The target is an SseB protein N-terminal domain-containing protein from Vagococcus, possibly a single domain of it.

Target sequence: MFKELETELKTAEPKDFLTLLKEKEISDYKGYLLFNLTNIESNFYQNLEFLKDDDIWLQEELKDYAIVAQTIDNDYVLATDTSVLVIPYSLNKKDSEFFELSSIDFFIQLEEKNLNSNILAS

Starting nanobody, numbered sequentially along the chain: QVQLVESGGGLVQPGGSLRLSCAASGFTLSKYYSGWFRQDPGKEREFVAALGGKSGFTAYADSVKGRFTISRDNAKNTLYLQMNNPKPEDTAVYYCARLDDTVLRFSPESWDYWGQGTQVTVSS

All structures and effects described here are computational predictions rather than measurements.

## Step 1

The first model tests S55->K + F106->L in the binder, and the pair appears to impair binding severely. In the starting baseline, S55 in CDR2 hydrogen-bonds to target E100, and F106 in CDR3 rests against target F98. The variant has no reliable pose. Lysine might seem a natural partner for glutamate, but opposite charges help only if the geometry suits them, and either edit could be responsible.

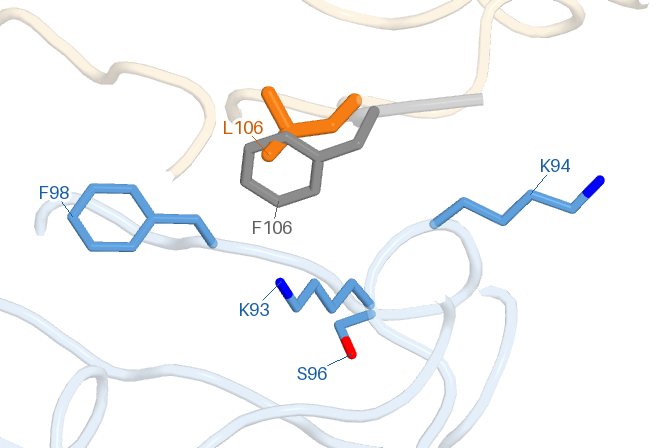
F106->L on the earlier pose near target K93, K94, S96 and F98, with the old side chain gray, the new one orange and the target's residues blue. Throughout, dashed lines are the polar contacts of just the one model drawn; some don't hold up in repeat predictions, and the text doesn't count them.

## Step 2

With L104->Y + F106->L + S107->G, the baseline is predicted to remain by far the better binder. Binder L104 packs against target F98 and shares a backbone hydrogen bond with it, while binder S107 only grazes target K94. No convincing pose emerges. Changing both hydrophobic CDR3 residues that meet F98 may spoil the fit, and glycine could also loosen the loop.

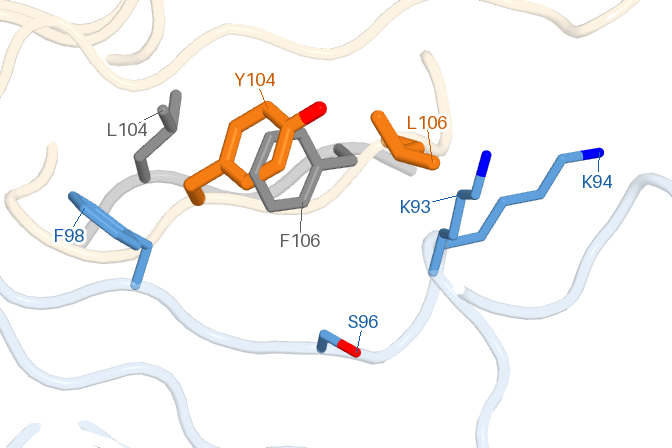
L104->Y and F106->L with target K93, K94, S96 and F98.

## Step 3

Variant S55->D + F106->Y behaves as a badly compromised binder in the prediction. The model cannot place it confidently. Aspartate would put a negative charge where serine bonded to target E100, and tyrosine adds a polar hydroxyl to the ring beside target F98. Every variant so far changes F106, but never alone, so its importance remains an inference.

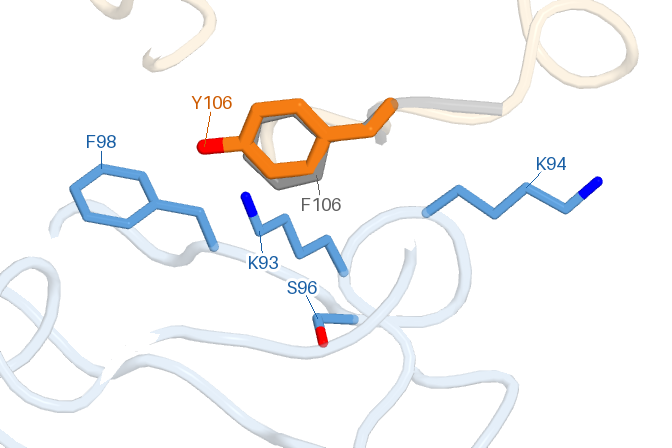
F106->Y on the earlier pose, beside target K93, K94, S96 and F98.

## Step 4

K31->D, in the binder's CDR1, strengthens predicted binding. Neither the lysine nor the aspartate keeps a steady contact with the target. Elsewhere, binder F106 gains packing against target S96. The charge reversal may act indirectly, but the contacts do not show how. D31 joins the baseline.

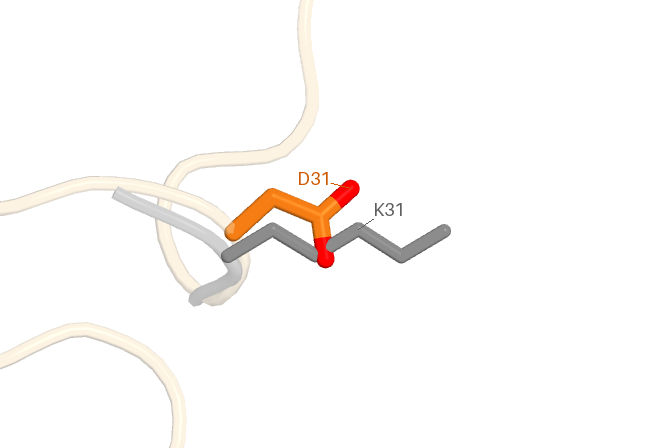
K31->D, with no target residue close enough to draw.

## Step 5

Next comes G53->S + F57->M + W111->Y, which appears to impair modeled binding greatly. Binder G53 and W111 have no steady target contacts, whereas the CDR2 residue F57 lies against target F98 and E100. The variant lacks a dependable pose. Trading a flat ring for flexible methionine is a plausible cause, though the other edits could alter loop shape.

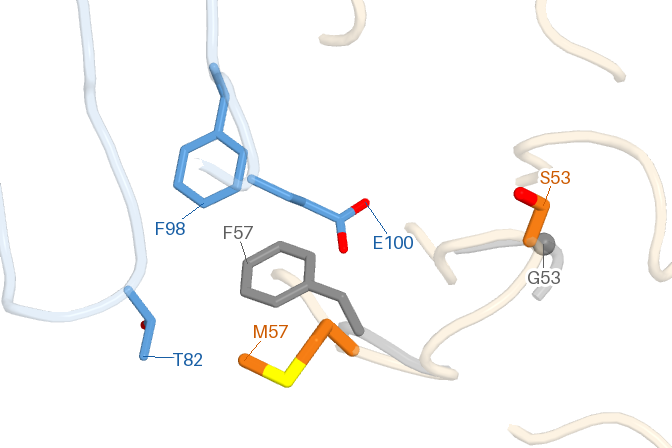
F57->M and G53->S on the earlier pose, with target T82, F98 and E100.

## Step 6

With D101->E, the variant is expected to roughly match the baseline. In CDR3, D101 hydrogen-bonds to N116 in a target loop. Glutamate keeps the charge but is one carbon longer, and it only brushes N116. That hydrogen bond therefore seems to contribute little. The baseline keeps D101.

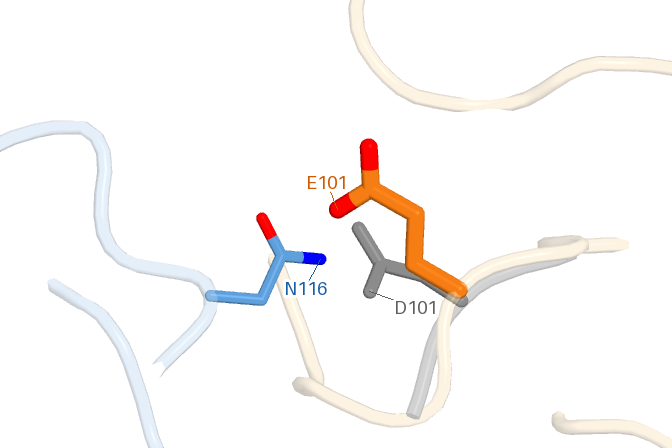
D101->E beside target N116.

## Step 7

Variant W111->Y behaves as a binder about equivalent to the baseline in the model. Neither aromatic side chain at this CDR3 position touches the target steadily. This suggests that the loss in step 5 came mainly from its CDR2 edits. W111 stays.

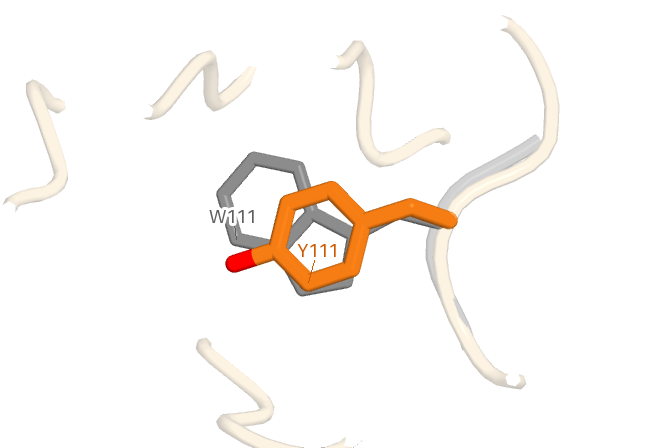
W111->Y, with no target residue near enough to be shown.

## Step 8

D101->G + V103->D + L104->I in CDR3 sharply weakens predicted binding. Besides the bond from D101 to target N116, the baseline has V103 nestled against target E97, F99 and N116, and L104 held against target F98. No trustworthy pose remains. Aspartate at 103 would bring charge into a packed site next to acidic E97, and isoleucine's branching near the backbone could disturb position 104. These effects cannot be separated here.

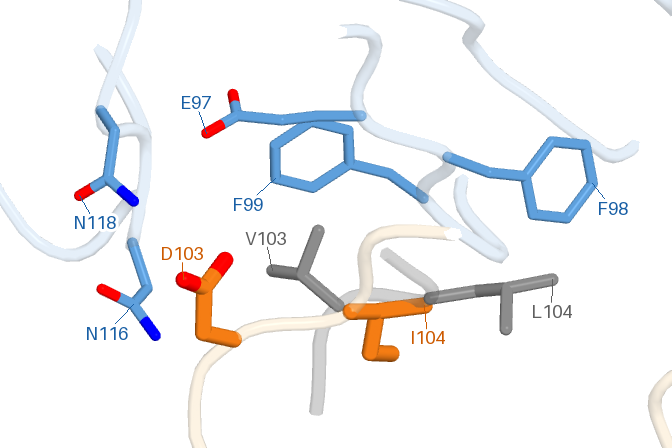
L104->I and V103->D on the earlier pose, with target E97, F98, F99, N116 and N118.

## Step 9

The model now takes G52->A + G53->S + F57->M, all in CDR2, and binding appears much impaired. Binder A52 grazes target E100 as glycine did, S53 makes no steady contact, and M57 still packs against target F98 and E100. Binder Y33 even gains packing on E100. These contacts do not explain the loss. As in step 5, methionine may be a poor substitute for the ring, but it again comes with S53.

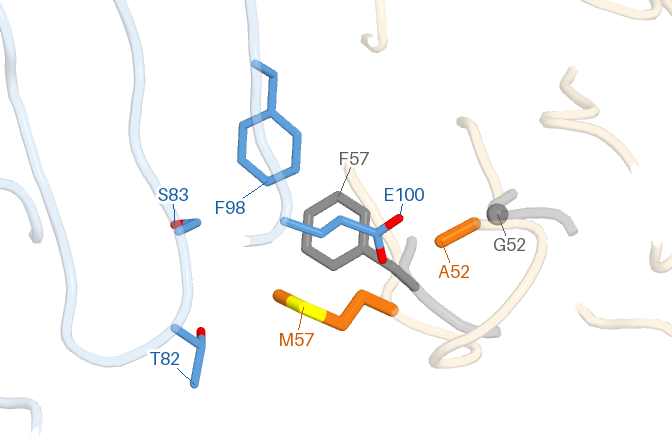
F57->M and G52->A near target T82, S83, F98 and E100.

## Step 10

If Y33->H is made alone, the baseline is predicted to stay far ahead. In CDR1, the tyrosine hydrogen-bonds to target E100, while the shorter histidine only packs against it. Binder K54 and S55 gain backbone hydrogen bonds to E100, and S55 also packs there, while framework D62 loses its packing on target E61. The new contacts evidently do not compensate in this setting, perhaps because the tyrosine's bond matters more.

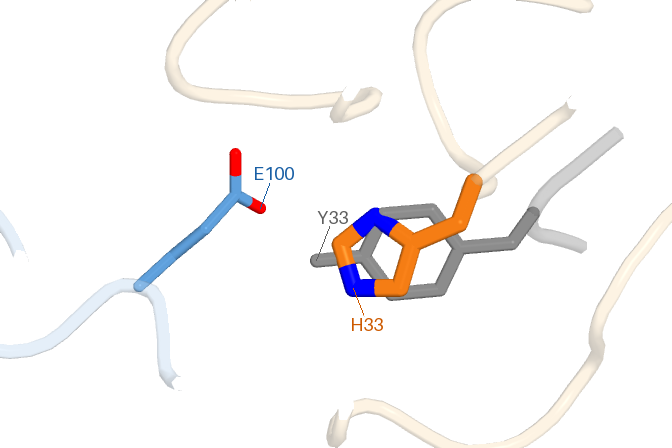
Y33->H beside target E100.

## Step 11

Variant Y33->H + G52->A + S55->T behaves as an improved binder in the prediction. The pose shifts. Binder H33 again packs on target E100, and A52 now reaches target F98. T55 keeps a side-chain hydrogen bond to E100, as serine did, and adds packing and a backbone bond. Binder K54 also packs and bonds through its backbone to E100, binder F57 gains contact with target W57, and binder D62 loses its packing on target E61.

Compared with step 10, the only differences are two added methyl groups, at 52 and 55, which may help CDR2 fit snugly. Neither can be credited alone. An edit that is costly by itself can evidently belong to a favorable combination, and all three enter the baseline.

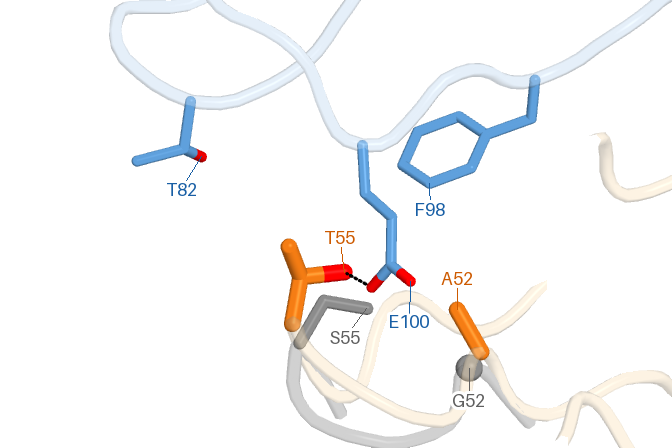
S55->T and G52->A with target T82, F98 and E100, the old binder laid onto the new pose.

## Step 12

F57->N + R105->M in the binder greatly weakens predicted binding. In the baseline, F57 packs against target W57 and F98, while R105 forms a salt bridge with target E97 and hydrogen-bonds to the backbone of target N116. The variant adopts a different pose, with N57 bonding to the backbone of target F50 and K52, and M105 lying against target Y89. Removing both a ring and a positive charge probably leaves too little to hold the original arrangement.

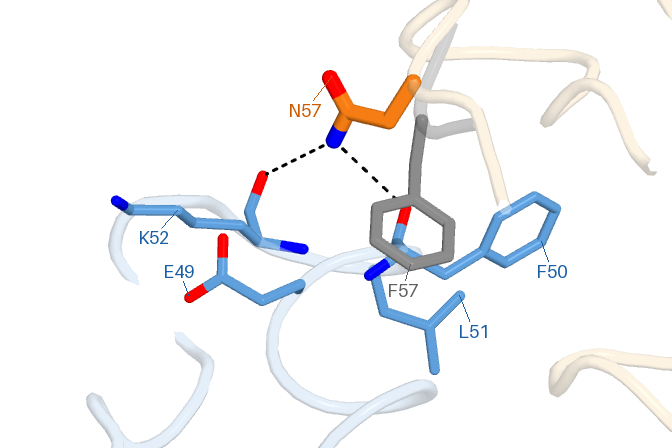
F57->N with target E49, F50, L51 and K52, the old binder laid onto the new pose.

## Step 13

Modeling G53->S + F57->W indicates enhanced binding. Binder S53 only skims target E100, as glycine did. The new tryptophan keeps the packing against target W57 and F98 and adds a hydrogen bond to target Y65. An indole offers a broad aromatic face and an NH donor, making it the likelier source of the gain, although it is not tested alone. Both edits are carried forward, so S53 is acceptable in this setting.

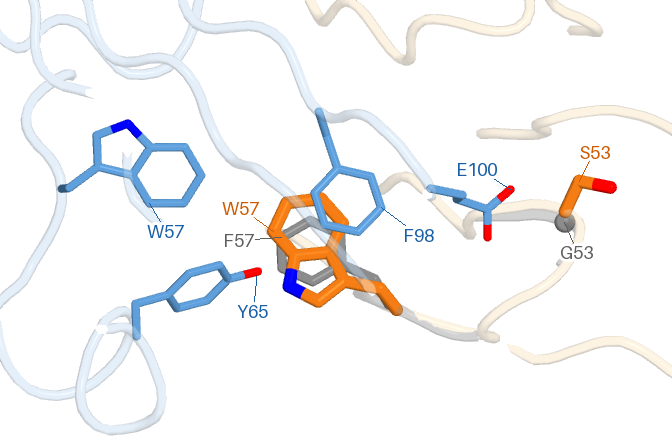
F57->W and G53->S among target W57, Y65, F98 and E100.

## Step 14

Against T55->N + G56->R + R105->S, the baseline is expected to be much the stronger binder. Binder T55 bonds to target E100, G56 sits at the edge of that contact, and R105 links target E97 and N116. The model finds no confident placement for the variant. Serine cannot replace the salt bridge, and a bulky arginine at 56 may crowd the CDR2 loop.

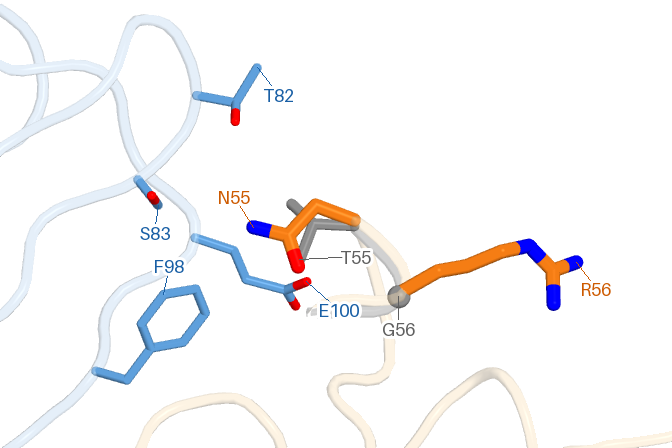
T55->N and G56->R on the earlier pose, near target T82, S83, F98 and E100.

## Step 15

Variant W57->F + T102->S + S107->G behaves as a far poorer binder in the model. Phenylalanine retains packing on target F98 but loses both the contact with target W57 and the bond to target Y65. Binder positions 102 and 107 merely brush target F98 and K94, respectively, before and after. This supports a role for the binder's tryptophan, though the CDR3 edits may also cost something.

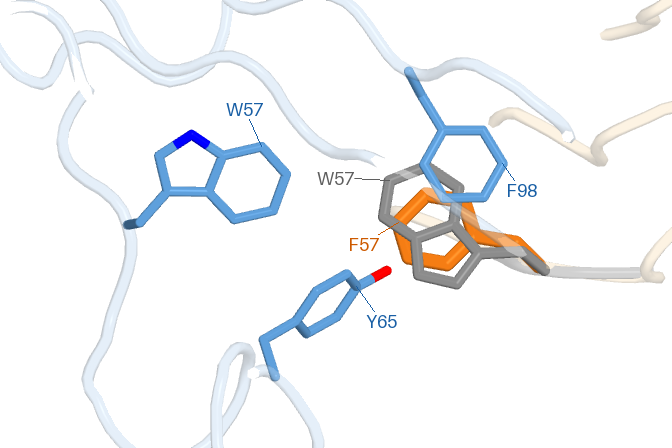
Binder W57->F with target W57, Y65 and F98.

## Step 16

T55->N on its own weakens predicted binding. Asparagine keeps the backbone hydrogen bond and packing with target E100, but the side-chain bond disappears. Threonine's hydroxyl seems better placed for this carboxylate than the longer amide is. The loss is smaller than in step 14, suggesting that the other edits there added to it.

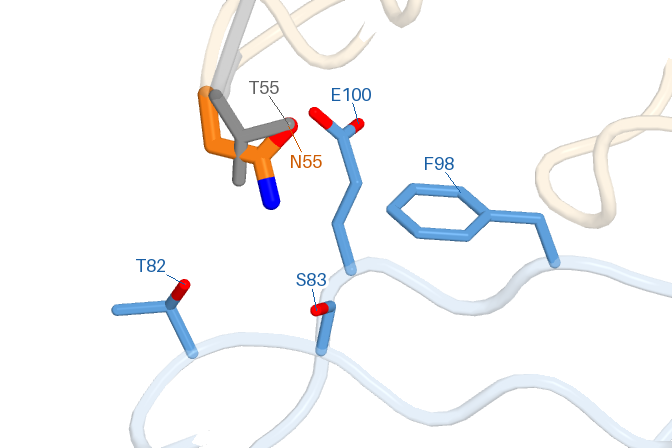
T55->N near target T82, S83, F98 and E100.

## Step 17

The next model carries A52->K + R105->L, and binding appears heavily impaired. Binder A52 fits against target F98 and E100, where lysine may be too large. Leucine at 105 can provide neither arginine's salt bridge to target E97 nor its bond to the N116 backbone. There is no reliable pose. Every replacement of R105 has fared badly, though always alongside other edits.

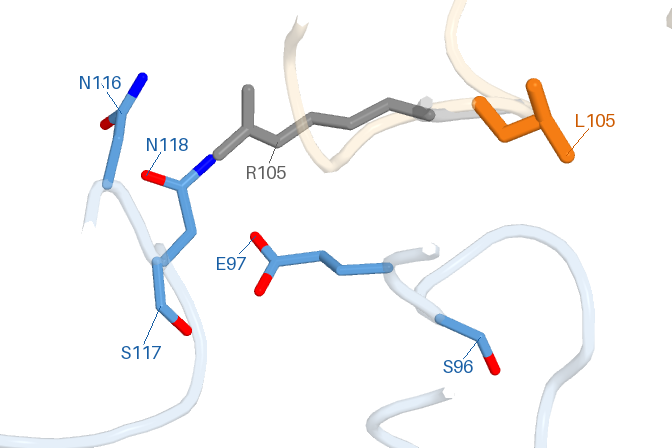
R105->L on the earlier pose, with target S96, E97, N116, S117 and N118.

## Step 18

With T55->Q + G56->Q + D101->N, the baseline is again predicted to be the better binder. Binder Q55 packs on target T82 and bonds to its backbone. It keeps the packing and backbone bond with target E100 but, like asparagine, loses the side-chain bond. Q56 makes no steady contact, N101 only grazes target N116, and binder F106 loses its packing on target W57. The new T82 contact apparently does not offset these changes.

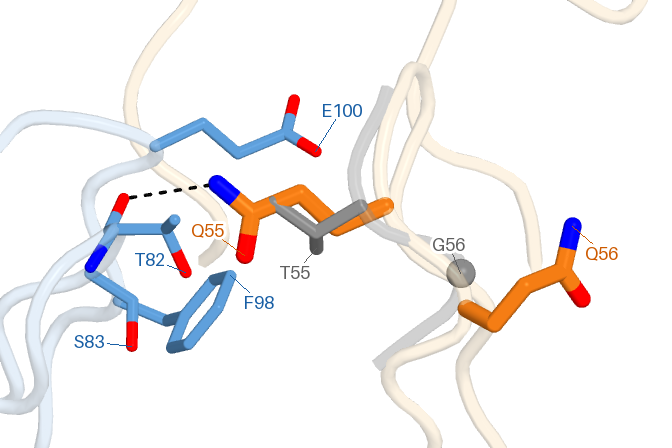
T55->Q and G56->Q near target T82, S83, F98 and E100.

## The final design

The best design is the baseline from step 13, carrying K31->D + Y33->H + G52->A + G53->S + S55->T + F57->W. It has a confidently modeled interface and is predicted to bind far better than the starting nanobody.

Final sequence: QVQLVESGGGLVQPGGSLRLSCAASGFTLSDYHSGWFRQDPGKEREFVAALASKTGWTAYADSVKGRFTISRDNAKNTLYLQMNNPKPEDTAVYYCARLDDTVLRFSPESWDYWGQGTQVTVSS

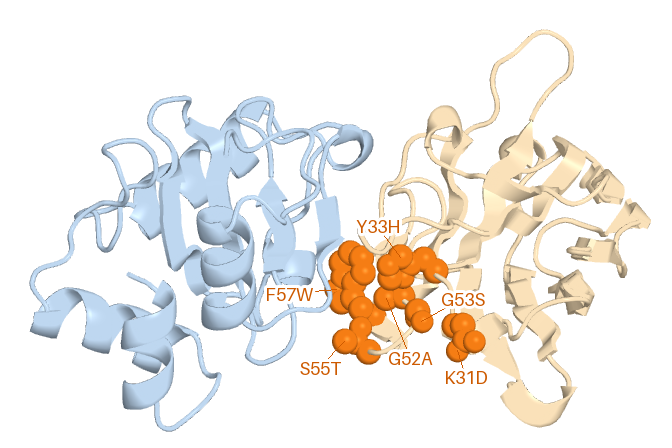
The whole final complex, with the target pale blue, the binder pale orange and side chains that differ from the start as orange spheres.

## What this target wants

The predictions favor a binder that grips the target strand from E97 to F99 and the adjoining E100. In CDR3, they favor hydrophobic V103 and L104 along that strand, F106 against target W57, K94 and S96, and positively charged R105 reaching target E97 and N116. These preferences rest on combined edits, so each residue's share is uncertain.

In CDR2, the favored pattern is a small alanine at 52, threonine's hydroxyl at 55, and tryptophan at 57 meeting target W57, F98 and Y65. The backbones of binder 54 and 55 also bond to target E100. H33 is favored only in company with A52 and T55, and D31 helps without a steady contact. At the edge, framework Y60 and D62 engage target K93, and framework K65 pairs with target E61, though none of these was varied.

The predictions argue against amides at 55, smaller or nonaromatic side chains at 57, bulk at 52 or 56, a negative charge at 103, and losing the arginine at 105. Glutamate at 101 and tyrosine at 111 appear tolerated but bring no gain.